Client: This site on the DUF86 domain-containing protein from Herbaspirillum mixes greasy helical surface with charged and polar side chains. How can a binder cover the first without stranding the others away from water?

The target sequence is: MLNSHAQDIASRYMLIVTRLAEMAGANLIVGDLVRAATRNCLVAMHAAGAECAEIRRWVGGLIGEHISSSAIPNARAMDTWVNARNHMEFLLFIEEHDELAGRAGFNAQRAKTFH

My starting minibinder, 92 residues long, is: SKDENYEEILKLALKAFSEKEGFSKKQKKLIRKEVKKGYKKAQKVKTMKELEKLLDKIEKEMKKKYKDPQFAGIIAAIKVIVALIVLMGDLL

Consultant: We can compare each variant with the reference, meaning the best design so far. All structures and outcomes here come from computed models assessed at the interface, and none is measured.

Client: What does Glu4Leu + Leu91Phe do to the binder?

Consultant: The modelled interface deteriorates. In the terminal loop, Phe91 reaches target Ala44 but gives up the leucine's contact with target Tyr13, while Leu4 in helix 1 only grazes target His115. Binder Asn5 and Leu92 both lose target Asn40, so the ring may disturb its neighbors.

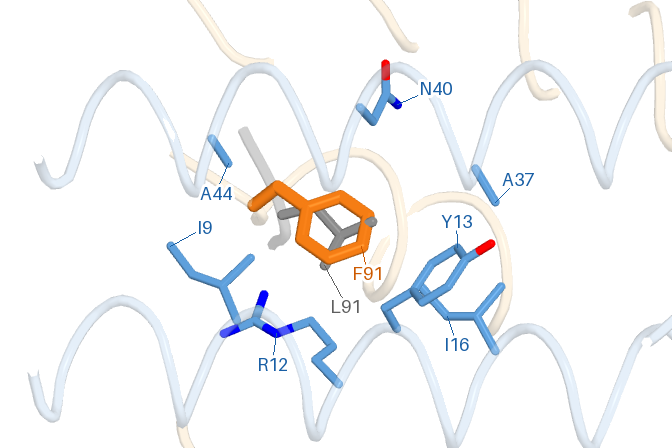
Leu91Phe is shown near target Tyr13, Asn40 and Ala44, with the old side chain gray, the new one orange and target residues blue. Only one of the repeated predictions is pictured each time, with dashes for its possible hydrogen bonds; the text counts only contacts that most of the models share.

Client: And Ala13Lys + Leu91Gln?

Consultant: That is predicted to be strongly deleterious, with no reliable placement of the binder. Ala13 in helix 1 normally meets target Leu33, and Leu91 lies against target Ile9 and Ile16. Polar replacements plausibly suit these greasy surfaces poorly.

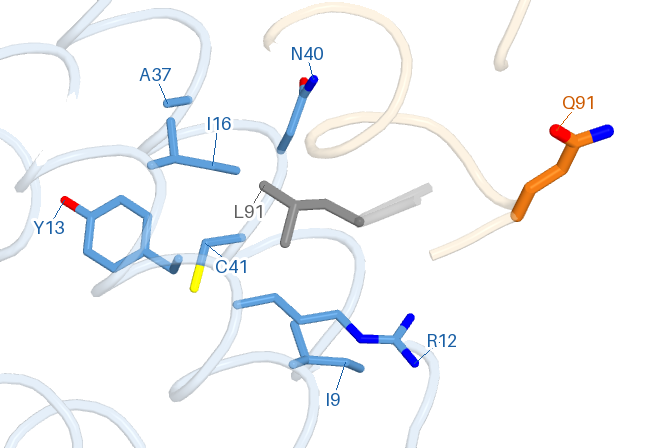
Leu91Gln is overlaid on the reference pose beside target Ile9, Tyr13 and Ile16.

Client: What about Lys15Pro + Ala16Phe in helix 1?

Consultant: The variant is expected to be a much weaker binder, and its position is uncertain. Proline removes Lys15's salt bridge to target Asp32 and may distort the helix. Phenylalanine adds bulk where alanine just brushes target Leu28 and Ile29.

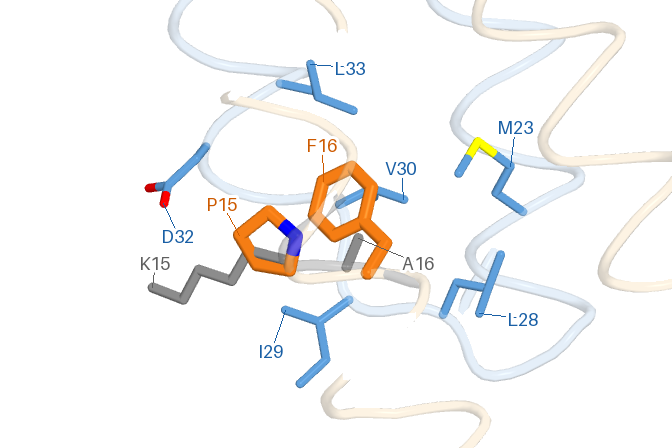
Lys15Pro + Ala16Phe is shown with target Leu28, Ile29 and Asp32.

Client: How does Glu8Arg + Leu12Met fare in the same helix?

Consultant: It is computed to be highly unfavorable, without a dependable bound arrangement. Glu8 pairs with target Arg39, so reversing its charge probably brings repulsion. Replacing Leu12, which rests against target Asp32 and Leu33, may also contribute.

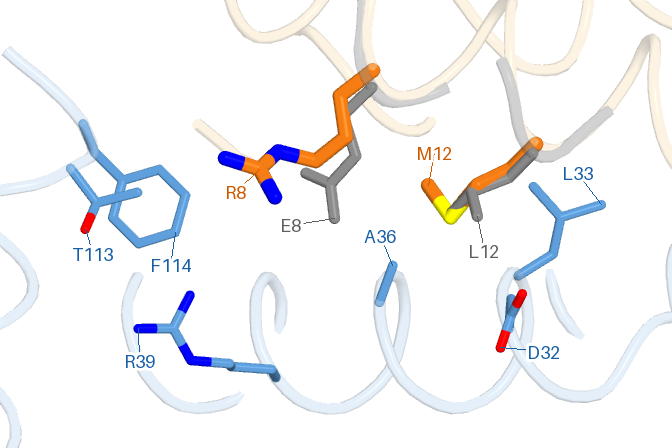
Glu8Arg + Leu12Met appears beside target Asp32, Leu33 and Arg39.

Client: And Asn5Tyr + Leu92Pro, near opposite ends of the chain?

Consultant: This is predicted to impair binding severely, leaving the placement unresolved. Both original residues engage target Asn40, Asn5 through a hydrogen bond and Leu92 through packing, and the replacements may fail to reproduce that fit.

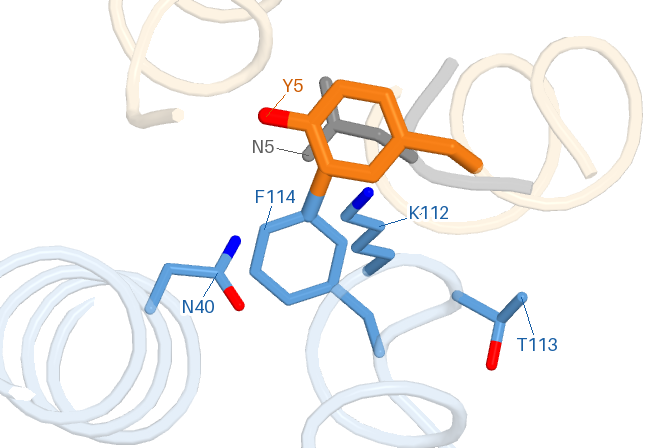
Asn5Tyr is drawn near target Asn40, Thr113 and Phe114.

Client: What happens with Ala16Phe + Glu19Leu?

Consultant: The modelled interface deteriorates sharply, and no trustworthy pose emerges. Both original side chains only skim the target loop around Ile29. Crowding by phenylalanine is possible, but such light contacts explain little.

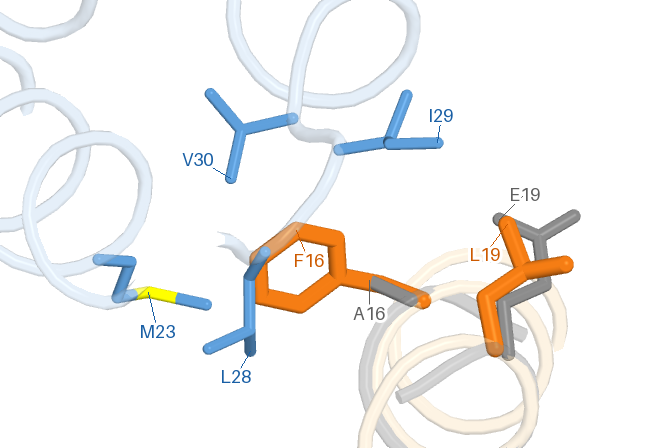
Ala16Phe + Glu19Leu is superimposed on the reference pose near target Leu28 and Ile29.

Client: What of Glu19Asp + Val80Arg, in helices 1 and 4?

Consultant: The pair is predicted to be beneficial, and this variant becomes the reference. The contacts don't explain why. Asp19 loses a faint touch on target Ile29, Arg80 meets target Met23 more lightly than valine does, and binder Leu91 loses target Tyr13.

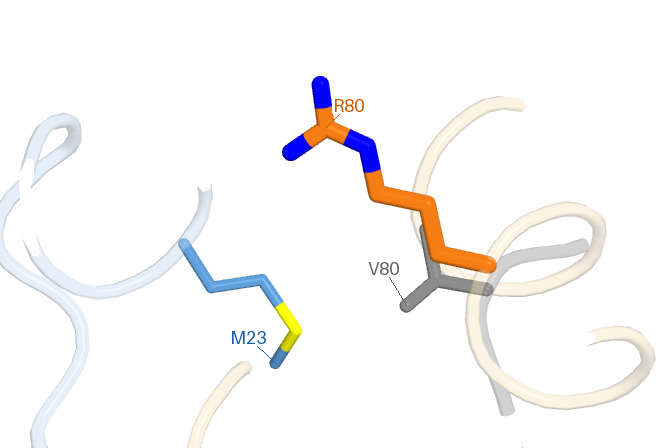
Val80Arg is shown beside target Met23.

Client: From there, what does Glu4Gln + Leu91Tyr do?

Consultant: It is computed to be very unfavorable. Tyr91 keeps the leucine's contacts with target Ile9 and Arg12 and adds hydrogen bonds to the target backbone at Ile9 and Tyr13, while position 4 loses target His115. Perhaps those bonds cannot repay the cost of burying a larger, more polar group.

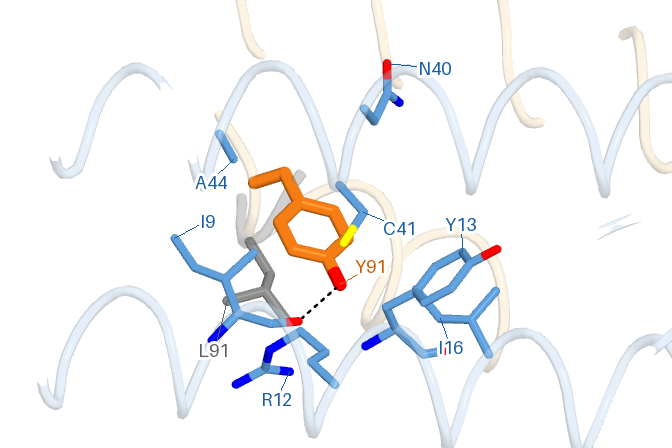
Leu91Tyr appears among target Ile9, Arg12, Tyr13 and Ile16.

Client: And Met48Leu + Leu84Phe, in helices 3 and 4?

Consultant: A far weaker binder is expected, with no settled placement. In the reference, Met48 contacts target Leu15, and Leu84 nestles against target Leu20 and Met23. Both replacements remain hydrophobic, which suggests a problem of shape.

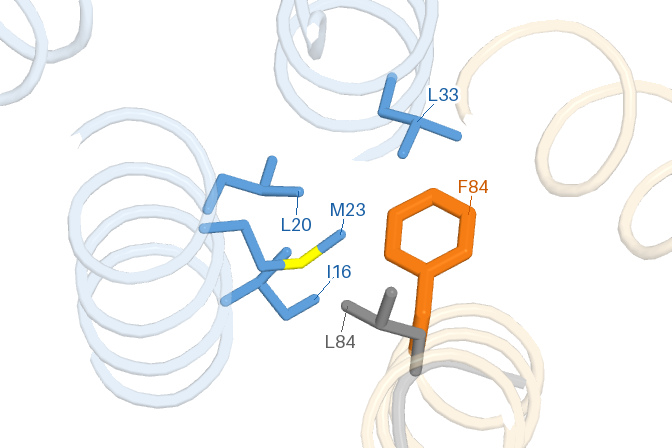
Leu84Phe is drawn with target Ile16, Leu20 and Met23.

Client: How about Leu91Lys + Leu92Phe in the terminal loop?

Consultant: That is predicted to impair binding greatly. Lys91 loses target Ile9 and only grazes target Arg12, whose like charge may repel it. Position 92 trades target Asn40 for Arg12, and a new backbone hydrogen bond from binder Gly89 to that arginine apparently cannot compensate.

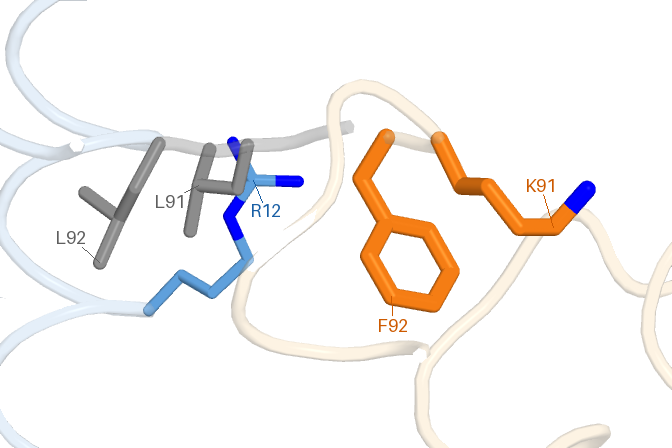
Leu91Lys + Leu92Phe is shown by target Arg12, with the old binder laid onto the new pose.

Client: What comes of Leu12Gly + Leu84Phe?

Consultant: The modelled interface deteriorates markedly, and where the binder sits is unclear. Glycine removes the side chain that covers target Asp32 and Leu33, and it may loosen helix 1. Phe84 could again be too bulky beside target Leu20 and Met23, though neither change is seen alone.

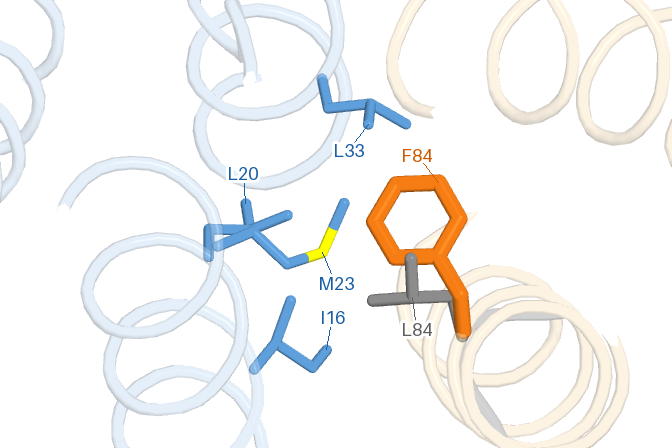
Leu84Phe is overlaid on the reference pose near target Leu20, Met23 and Leu33.

Client: And Ala16Phe + Met88Lys?

Consultant: This is expected to be a much weaker binder, with no convincing bound position. Met88 in helix 4 lies against target Ile16, Ala36 and Ala37, a nonpolar patch that probably accommodates a charge badly. Phe16 may also crowd the target around Leu28.

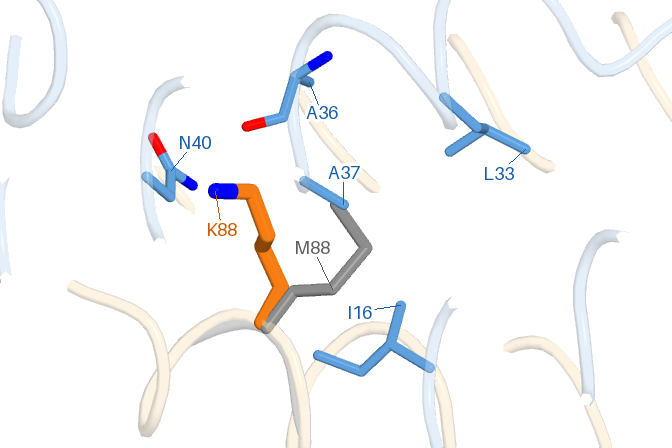
Met88Lys is superimposed on the reference pose with target Ile16, Ala36 and Ala37.

Client: What about Val86Ala + Leu91Gln?

Consultant: The combination is predicted to be deleterious. Ala86 in helix 4 loses a light touch on target Arg12, and Gln91 merely brushes that residue, where leucine lies against both it and target Ile9. Lost hydrophobic packing is a likely cause, although binder Ala83 gains contact with target Arg19.

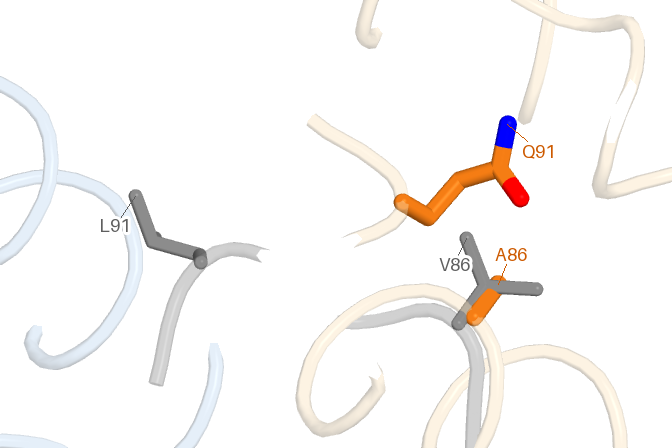
Val86Ala + Leu91Gln is shown with the old binder laid onto the new pose and no target residue close enough to draw.

Client: And Ala83Leu + Leu92Lys?

Consultant: The modelled interface improves, so both changes join the reference. In helix 4, Leu83 lies against target Arg19, which alanine scarcely reaches, while Lys92 leaves target Asn40 and skims target Ala44. Target Arg19 also gains a salt bridge from binder Glu52 and a hydrogen bond to its backbone from binder Arg80. These gains may outweigh bringing the two arginines close together.

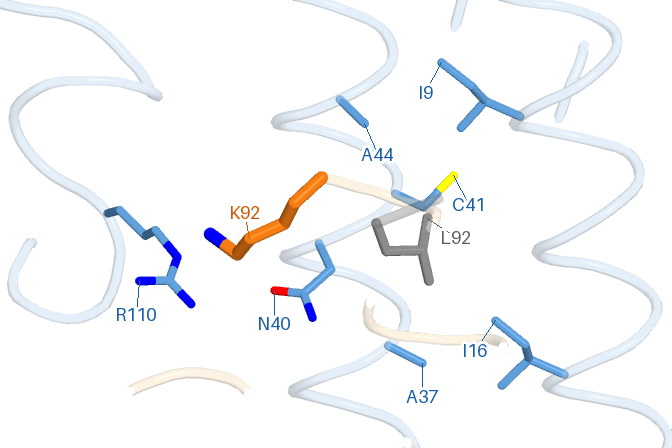
Leu92Lys appears with target Asn40, Cys41 and Ala44.

Client: What does Leu83Phe + Lys92Met do at those same positions?

Consultant: It is computed to be strongly unfavorable. Phe83 still meets target Arg19, and Met92 regains target Asn40. However, binder Arg80 loses its hydrogen bond to target Arg19 and a salt bridge to target Glu22, so the harm may be indirect.

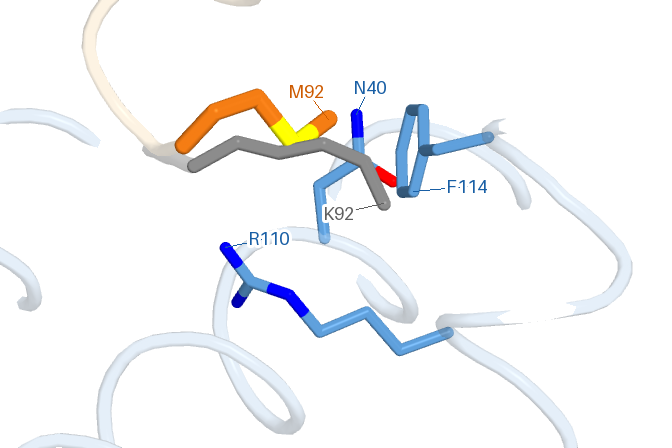
Lys92Met is drawn near target Asn40, Arg110 and Phe114.

Client: How does Ile9Phe + Arg80Trp fare?

Consultant: It is predicted to impair binding substantially. In helix 1, Phe9 rests on target Ala36 and Asn40, where isoleucine only skims target Leu33 and Asn40. Trp80 spreads over target Arg19, Glu22 and Met23 but forfeits the arginine's hydrogen bond and salt bridge. Binder Met88 also loses target Ala36 and Ala37, so the rings may gain contacts at the expense of better ones.

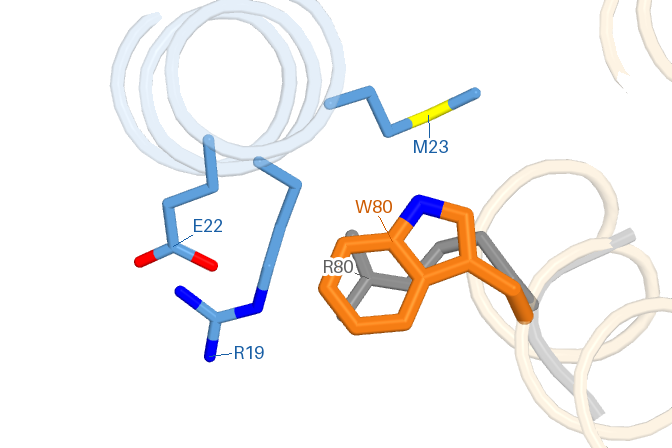
Arg80Trp is shown with target Arg19, Glu22 and Met23.

Client: And Leu12His + Asp90Tyr?

Consultant: The pair is predicted to be highly deleterious. His12 still meets target Asp32 and Leu33, though with a more polar side chain. In helix 4, Tyr90 replaces a salt bridge to target Arg12 with packing and a backbone hydrogen bond. Binder Leu91 gains target Tyr13 but loses target Cys41, binder Met88 leaves target Ala36, and binder Arg80 loses its hydrogen bond to target Arg19. Those scattered losses may add up.

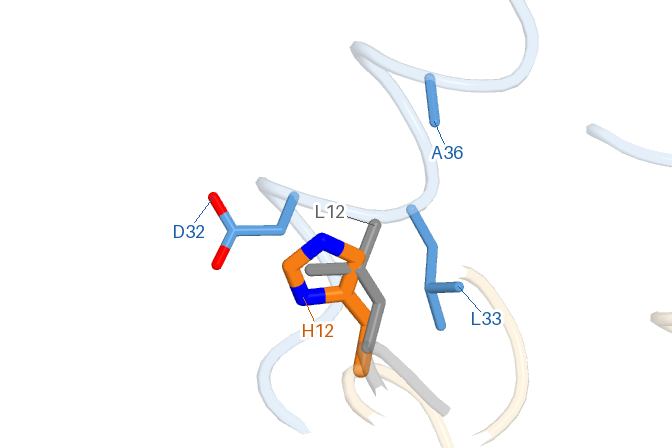
Leu12His appears beside target Asp32, Leu33 and Ala36.

Client: What happens with Leu84Gln + Asp90Lys?

Consultant: This is predicted to improve binding, and it becomes the reference. The binder shifts on the target: Gln84 meets target Ile16 instead of Leu20 and Met23, and Lys90 gives up the salt bridge to target Arg12 without finding a lasting partner. Binder Ile81 now covers target Arg19 and Leu20, and binder Met48 moves from target Leu15 to Arg12. Target Arg19 loses its bonds to binder Glu52 and Arg80. The changed residues' own contacts don't explain the gain, which may come from the new seating.

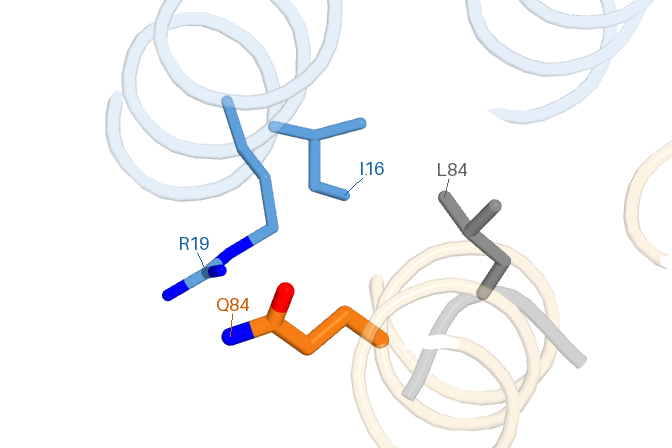
Leu84Gln is shown near target Ile16 and Arg19, with the old binder laid onto the new pose.

Client: Which design comes out best overall?

Consultant: The current reference, carrying Glu19Asp + Val80Arg + Ala83Leu + Leu84Gln + Asp90Lys + Leu92Lys. It is expected to be a far stronger binder than the starting design, and its interface is modelled with confidence.

Its sequence is: SKDENYEEILKLALKAFSDKEGFSKKQKKLIRKEVKKGYKKAQKVKTMKELEKLLDKIEKEMKKKYKDPQFAGIIAAIKRIVLQIVLMGKLK

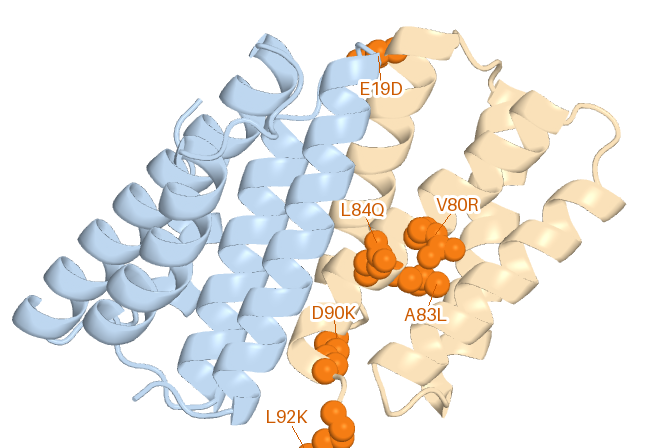
The whole final complex is shown with the target pale blue, the binder pale orange and the side chains that differ from the start as orange spheres.

Client: So what does this target want from a binder?

Consultant: The predictions favor a hydrophobic center with polar partners around it. On helix 1, Leu12, a small Ala13 and Phe17 together cover target Leu33, Met23 and Leu28. Beside them, binder Asn5 hydrogen-bonds to target Asn40, acidic Glu8 pairs with target Arg39, and binder Lys20 bonds to the backbone of target Ala26.

On helix 4, nonpolar Ile81, Ile85 and Met88 span the target surface from Leu20 across Ile16 and Ala37 to Ile9. Binder Arg80 and Gln84 lie against target Arg19 and Ile16, respectively. Target Arg12 is met by binder Met48 and by the backbone of binder Leu91 and Lys92.

The predictions disfavor variants with aromatic rings at binder positions 16, 80, 83 or 84, a positive charge at 8, 13 or 88, proline or glycine within helix 1, or replacements for Leu12 and Leu91. Every change comes paired with another, so each of these preferences remains an inference.